Side-chain swaps in a nanobody against a DUF4913 protein

A binder at this site must cover nonpolar side chains on helices and loops while also accommodating the acidic groups scattered among them. The target is a DUF4913 domain-containing protein from Actinomycetes, possibly a single domain of it, and the binder is a nanobody. All structures and outcomes here come from computational prediction, with nothing measured in a laboratory.

Target sequence: MTNQLAHFEPFPEPPALILEYIAARSAEDSVVDGPAPWDLGALSPELIQPMPAWLDSVCRWLNRTYAWQPQDVIPPCWTKHEGLGYEIAALAFARTDAFADAGSVVIWHEQYDRFVARMNRVLGKAGDECRVGRHEDRPARFQLAAWPAQAPGGDEEPLLTERVEETAG

Starting nanobody: EVQLVESGGGLVQAGGSLRLSCAASGFIFSVLLMGWYRQAPGKQRVVVASISSQGSTSYPDSVKGRFTISRDNAKNTVYLQMNSLKPEDTAVYYCAKFSLYGGPSGNHWGQGTQVTVSS

Structure prediction before any mutation:
Amino acid sequence: MTNQLAHFEPFPEPPALILEYIAARSAEDSVVDGPAPWDLGALSPELIQPMPAWLDSVCRWLNRTYAWQPQDVIPPCWTKHEGLGYEIAALAFARTDAFADAGSVVIWHEQYDRFVARMNRVLGKAGDECRVGRHEDRPARFQLAAWPAQAPGGDEEPLLTERVEETAG
Amino acid sequence: EVQLVESGGGLVQAGGSLRLSCAASGFIFSVLLMGWYRQAPGKQRVVVASISSQGSTSYPDSVKGRFTISRDNAKNTVYLQMNSLKPEDTAVYYCAKFSLYGGPSGNHWGQGTQVTVSS
């Protein structure tokens, strides 16, 4: 007889290679003094190799578990939105620690909620197509100004430029 | 508070076996990566076994095939079965819990248990 709560799926476990890396990296004299595993851009090719499949399973798990409204859905093209990749990785690693301590579980859910809000800012209206599997790039509405390279002569101020607005539909 | 208490160490002849136990409290044991480290005098502390919450295990080549980590979530206990012991396995053995996100400061390990393998 199945318990009424037995249908809840466990959170996807990180790849074995990543767990090995975390264990080795945690040694006091850090023979493996490498980057944190959620710092995706800093990982070696060997460490990054299993990450996309795992994080994709995390995204699907989050969607099945928490996506109450259409805008809560993480799109399948999340890897093409670099900010989402970093956030999803951080959220996935943090989840295990948060669920080891009851006080932290509520905080993790607050962070997940804030992630959804940031995701929608990143995706904008292009998100509707992304969520149905038709990836759309959203061009930046803001470009960084050139940063002055000279040493201050005394009273130098950083240069700021107006954001470039695009009126394309 | 987090507590990890190792036991089962001792003196054993080369080729012999020992089983270490680690009783854990102060956290939700069943959801964390657990492991065993060892540190010989004057040497770095190194991982010798790890086990995930779902039972995936990992061992360095130096102990693979000789050591077996297991966990009993009902008893909040991690075990290390050490077979075919060699003098170079002589060390203090530490049980550890790992923080996947909090970094080294989020990790805990116990007081250690001495294992001495005589020739």
């Amino acid at each position: 007889m199945t318990n009424q709560l037995a249908h809840f799926e466990p959170f996807p476990e990180p790849p074995a290679l990543i767990l090995e890396y975390i264990a080795a990296r945690s040694a006091e004299d850090s023979v493996v003094d490498g980057p944190a595993p959620w710092d995706l851009g800093a990982l070696s090719p060997e460490l990054i190799q299993p990450m996309p499949a795992w994080l994709d399973s995390v995204c699907r798990w989050l969607n099945r578990t928490y996506a109450w409204q259409p805008q809560d859905v993480i799109p399948p093209c999340w890897t093409k939105h670099e900010g989402l990749g970093y956030e999803i990785a951080a959220l996935a690693f943090a989840r295990t620690d948060a669920f080891a301590d009851a006080g932290s579980v509520v905080i993790w859910h607050e962070q997940y909620d804030r992630f959804v809000a940031r995701m929608n800012r990143v995706l904008g209206k292009a998100g509707d197509e992304c969520r149905v599997g038709r990836h759309e790039d959203r061009p930046a509405r803001f470009q960084l100004a050139a940063w002055p390279a000279q040493a201050p002569g005394g009273d130098e101020e950083p240069l700021l430029t107006e954001r470039v607005e695009e009126t394309a539909g | 508070e987090v507590q990890l208490v190792e036991s089962g160490g001792g003196l054993v002849q080369a080729g012999g076996s020992l089983r270490l136990s680690c009783a854990a409290s102060g956290f939700i044991f069943s959801v964390l990566l657990m492991g065993w480290y060892r540190q010989a005098p004057g040497k770095q502390r190194v991982v010798v076994a790890s086990i995930s919450s779902q039972g995936s295990t990992s061992y360095p080549d130096s102990v693979k095939g000789r050591f077996t980590i297991s966990r009993d979530n009902a008893k909040n206990t991690v075990y290390l079965q050490m077979n075919s012991l060699k003098p170079e396995d002589t060390a203090v053995y530490y049980c550890a819990k790992f923080s996947l996100y909090g970094g080294p400061s989020g990790n805990h390990w116990g007081q250690g248990t001495q294992v001495t393998v005589s020739s």

Residues are numbered sequentially along each chain, not by an antibody scheme. Each step alters the baseline, meaning the best nanobody so far, and is compared with it.

The first step swaps L to Y at position 33 in CDR1 and S to Y at position 58 in CDR2. L33 rests against target L19, while S58 hydrogen-bonds to target E20. The pair is predicted to boost binding and becomes the baseline. Y33 reaches target T96 as well as L19, and Y58 lies against E20 without the hydrogen bond. The rings probably cover more surface, though neither can be credited alone.

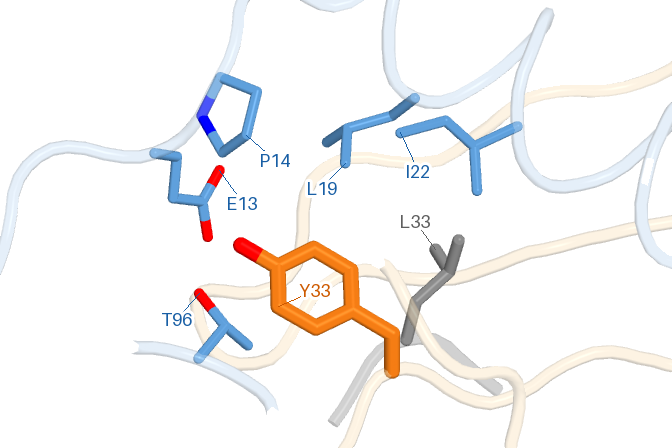
L to Y at position 33 near target E13, P14, L19, I22 and T96, with the old side chain gray, the new one orange and target residues blue. Dashes in these pictures mark polar contacts in a single prediction; the text follows the consensus of the predictions, so the two can differ.

Next comes Y to D at position 58, replacing the ring beside target E20. The modelled interface deteriorates, and Y58 stays. The aspartate sits close to E20, so repulsion between like charges is the likely cause.

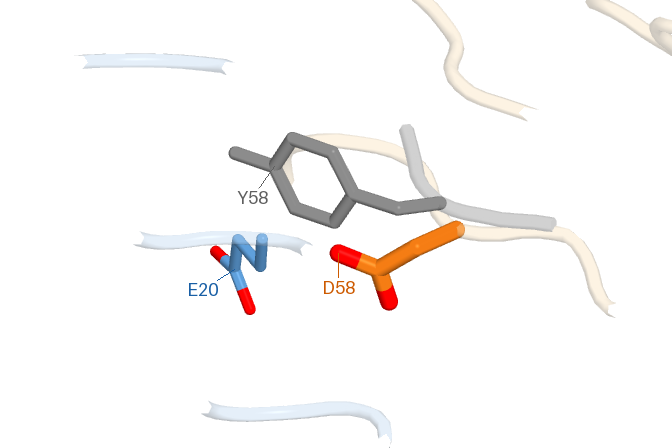
Y to D at position 58, with target E20.

In CDR2, S to N at position 53 changes a residue that only grazes target E13. This is predicted to diminish binding and is dropped. Asparagine makes equally little contact, while binder Y101 loses its contact with target A90 and its backbone hydrogen bond to target D97. Nothing at position 53 itself explains the result.

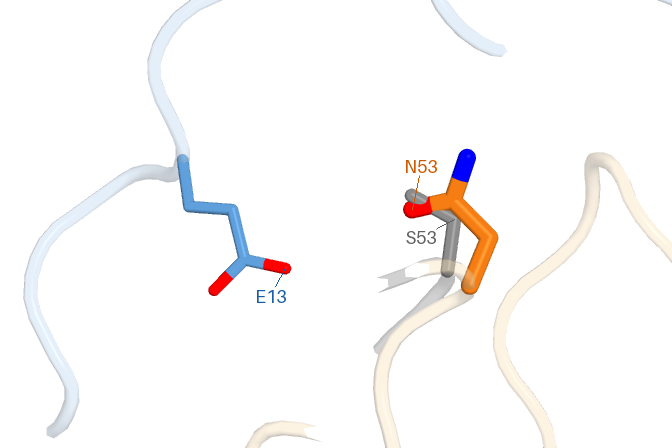
S to N at position 53, with target E13.

Another step combines Y to A at position 33 with S to R at position 50 in CDR2. Y33 contacts target L19 and T96, whereas S50 scarcely reaches target A23. The modelled interface deteriorates sharply, and the baseline stands. The variant cannot be placed reliably on the target, so its contacts are unknown. Loss of the ring, addition of a bulky charge, or both could be responsible.

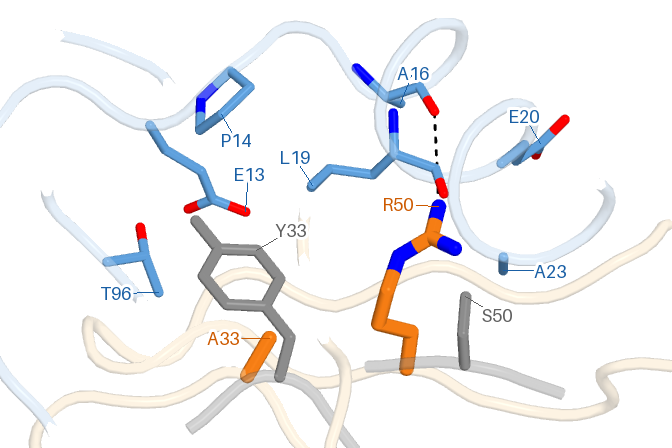
Y to A at position 33 and S to R at position 50, with target E13, P14, A16, L19, E20, A23 and T96.

The ring against target E20 is then swapped from Y to H at position 58. Predicted binding is essentially unchanged, and tyrosine is retained. Histidine touches target A16 and L19 along with E20. The position appears to accept either of these largely neutral rings more readily than an acid.

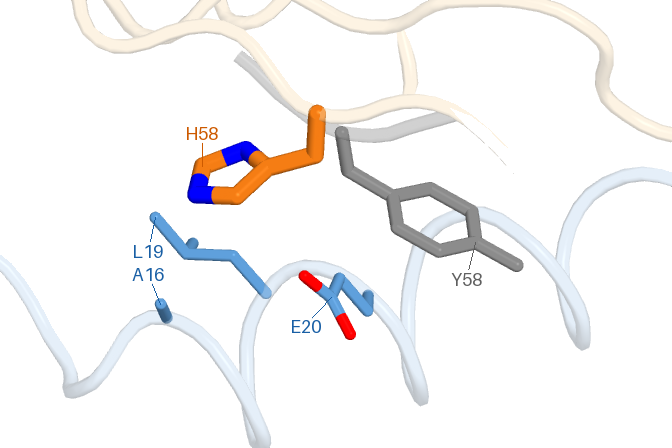
Y to H at position 58, with target A16, L19 and E20.

In CDR3, L to K at position 100 replaces a leucine that nestles among target P14, L19, I22 and T96, its backbone hydrogen-bonded to target D97. The swap is predicted to diminish binding greatly and is discarded. No dependable bound arrangement emerges, but the leucine's mostly nonpolar surroundings suggest that a charge is costly to bury there.

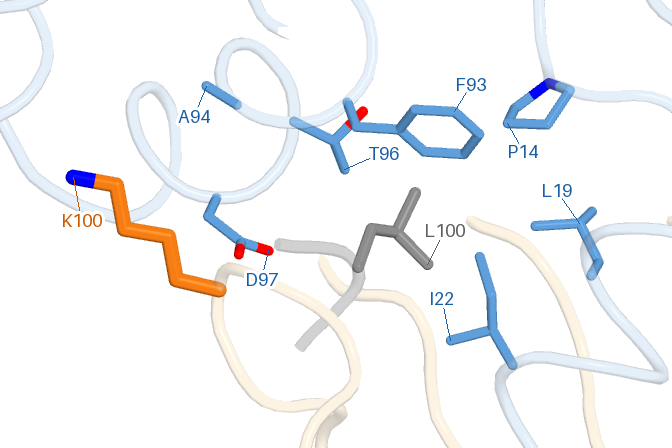
L to K at position 100, overlaid on the baseline's pose, with target P14, L19, I22, F93, A94, T96 and D97.

The following step pairs Q to W at position 54 in CDR2 with Y to R at position 101 in CDR3. Q54 hydrogen-bonds to the backbone of target F11 and touches E13. Y101 lies against target W38, A90, F93 and A94, with a backbone hydrogen bond to D97. The modelled interface deteriorates, so neither swap is kept. W54 retains the F11 bond and spreads along target F11 to P14. R101 forms a salt bridge with D97 but gives up A90 and F93. Lost aromatic packing may outweigh the gains, although the swaps' effects cannot be separated.

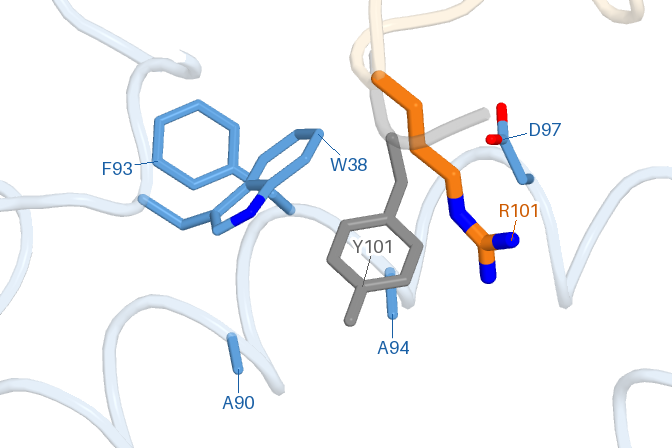
Y to R at position 101, with target W38, A90, F93, A94 and D97.

Near the start of CDR3, F to I at position 98 exchanges a ring that contacts target I22 and A23. Here the modelled interface improves, and I98 joins the baseline. Isoleucine keeps only light contact, chiefly with A23. Meanwhile binder Y33 leaves target T96, meets A23 and hydrogen-bonds to the backbone of target L19. The smaller side chain may let that tyrosine settle against the helix.

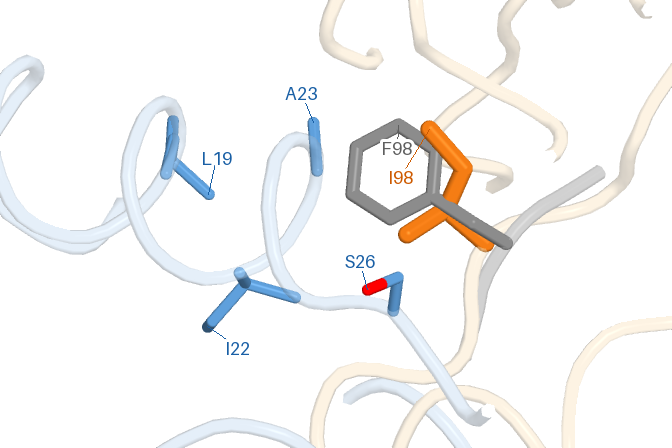
F to I at position 98, with target L19, I22, A23 and S26.

In CDR1, L to A at position 32 shortens a side chain resting on target A100. This is predicted to boost binding and is carried forward. Alanine hardly reaches A100. Elsewhere, binder Y101 gains a backbone hydrogen bond to target W38, and binder K97 loses a salt bridge with target D97. Reduced bulk may allow the loops to seat differently, but the contacts offer no clear explanation.

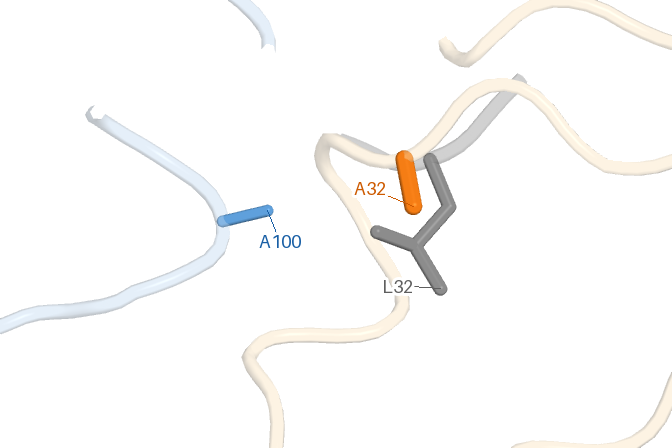
L to A at position 32, with target A100.

S to R at position 50 is next combined with Y to F at position 101. S50 only brushes target A23, while Y101 contacts target W38, A90, F93 and A94 and makes backbone hydrogen bonds to W38 and D97. Together the swaps are predicted to diminish binding, and both are dropped. F101 preserves the ring contacts but lacks the W38 bond. R50 presses against target L19 and A23, and binder Y33 loses its L19 hydrogen bond and A23 contact. Arginine may be displacing Y33, though either swap could contribute.

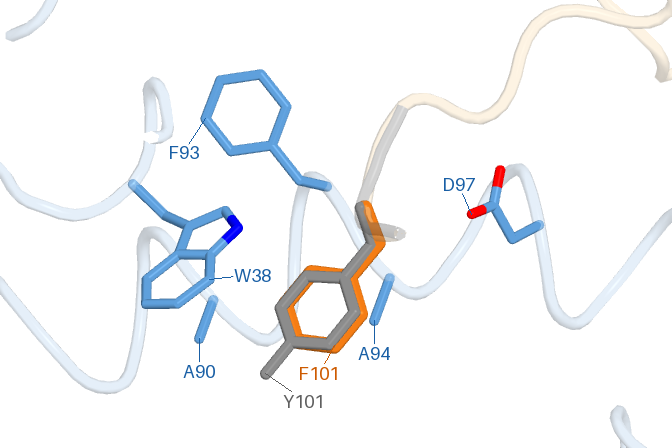
Y to F at position 101, with target W38, A90, F93, A94 and D97.

Within CDR3, I to L at position 98 accompanies P to S at position 104. In the current baseline, I98 skims target I22, A23 and D97, and P104 sits against target S26 and V32. The modelled interface deteriorates, leaving the baseline as it is. L98 makes little contact, and S104 trades V32 for a hydrogen bond to the backbone of target E28. Binder Y33 again loses its bond to target L19. The altered branching or the loss of proline's rigidity could be the cause.

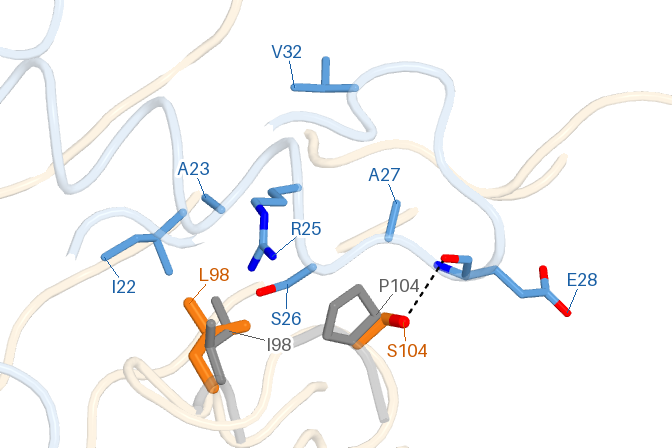
P to S at position 104 and I to L at position 98, with target I22, A23, R25, S26, A27, E28 and V32.

The swap of L to R at position 100 replaces a leucine now lying against target I22, F93 and T96. A large deterioration of the modelled interface follows, and leucine stays. Arginine keeps I22, T96 and the backbone bond to target D97 but loses F93. Neighbouring binder Y101 loses its bond to target W38 and its contact with A90. As with lysine, a long charged side chain seems poorly suited to this nonpolar patch, despite the acid nearby.

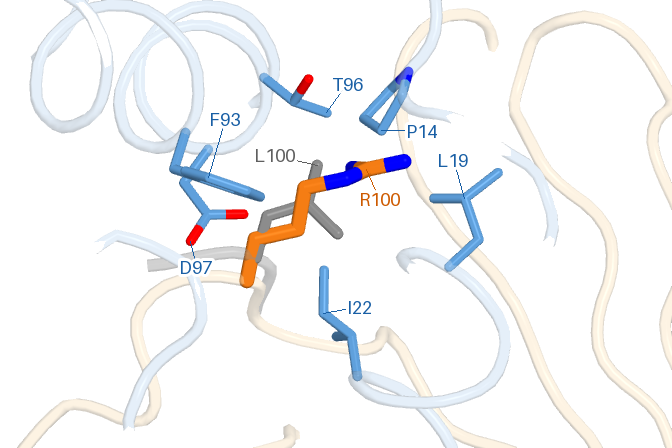
L to R at position 100, with target P14, L19, I22, F93, T96 and D97.

In CDR1, F to Y at position 27 adds a hydroxyl to a ring in marginal contact with target A100. The modelled interface holds about level, and F27 remains. Tyrosine only grazes target A100 and D101, which suggests that it is too peripheral for the hydroxyl to matter.

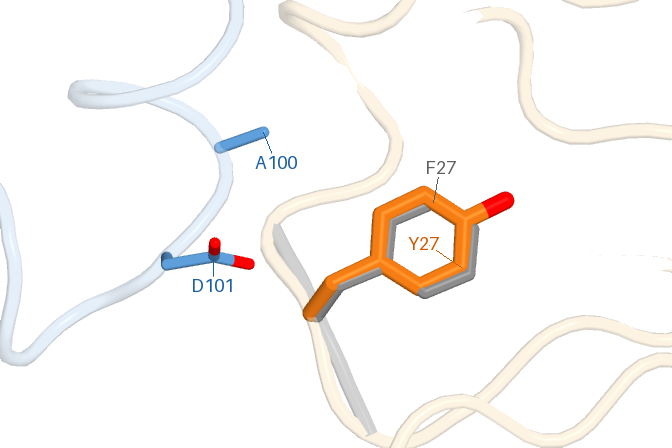
F to Y at position 27, with target A100 and D101.

A further step joins V to T at position 31 in CDR1 with I to L at position 98. V31 rests on target F99 and A100, while I98 lightly touches target I22, A23 and D97. The combination is predicted to diminish binding and is set aside. T31 exchanges its packing for a hydrogen bond to the F99 backbone, and L98 scarcely reaches D97. Binder Y33 loses its hydrogen bond to target L19 and its A23 contact in both L98 variants. That casts suspicion on the leucine, although it is never tested alone.

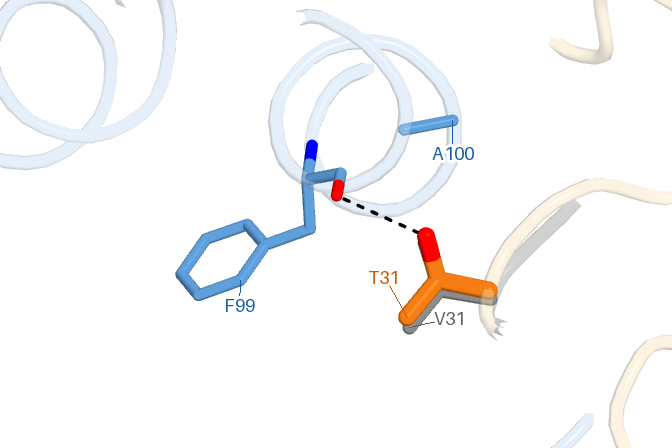
V to T at position 31, with target F99 and A100.

In CDR2, S to K at position 52 replaces a serine hydrogen-bonded to target E13. The modelled interface deteriorates severely, and serine is kept. Lysine does form a salt bridge with E13, but it also reaches target L19, and binder Y33 and Q54 lose their hydrogen bonds to the target backbone. Its length probably disturbs more than the charge pairing repays.

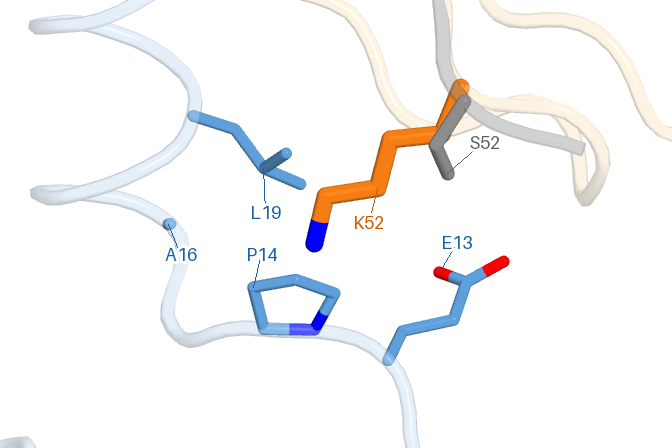
S to K at position 52, with target E13, P14, A16 and L19.

The best design of the series carries L to A at position 32, L to Y at position 33, S to Y at position 58 and F to I at position 98. Together these swaps are predicted to boost binding greatly over the start, and the interface is modelled with confidence.

Final nanobody: EVQLVESGGGLVQAGGSLRLSCAASGFIFSVAYMGWYRQAPGKQRVVVASISSQGSTYYPDSVKGRFTISRDNAKNTVYLQMNSLKPEDTAVYYCAKISLYGGPSGNHWGQGTQVTVSS

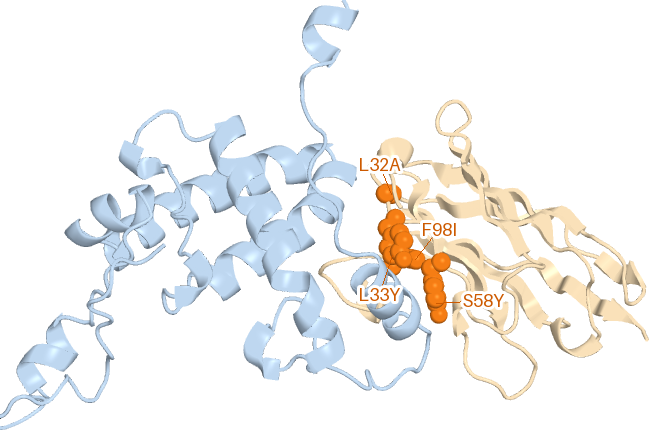
The whole final complex, with the target pale blue, the binder pale orange and side chains that differ from the start as orange spheres.

Against this target, the predictions favor a CDR3 with leucine at position 100 against target I22, F93 and T96, and tyrosine at position 101 against target W38, A90, F93 and A94. Target D97 is met by hydrogen bonds from binder S99 and the loop backbone. Along the target helix from L19 to A24, the favored binder has tyrosine at 33, isoleucine rather than phenylalanine at 98, and tyrosine or histidine at 58. Small residues suit position 32 and also position 52, where serine bonds to target E13. Binder I28, V31, Q54 and P104 extend the interface, as do framework Y37, R45 and V47.

The predictions disfavor an acid at binder position 58, asparagine at 53 and, most strongly, long positive side chains at 52 or 100, even with target acids close by. Arginine at 50, leucine at 98 and replacements for Y101 also warrant caution, though that evidence comes only from paired swaps.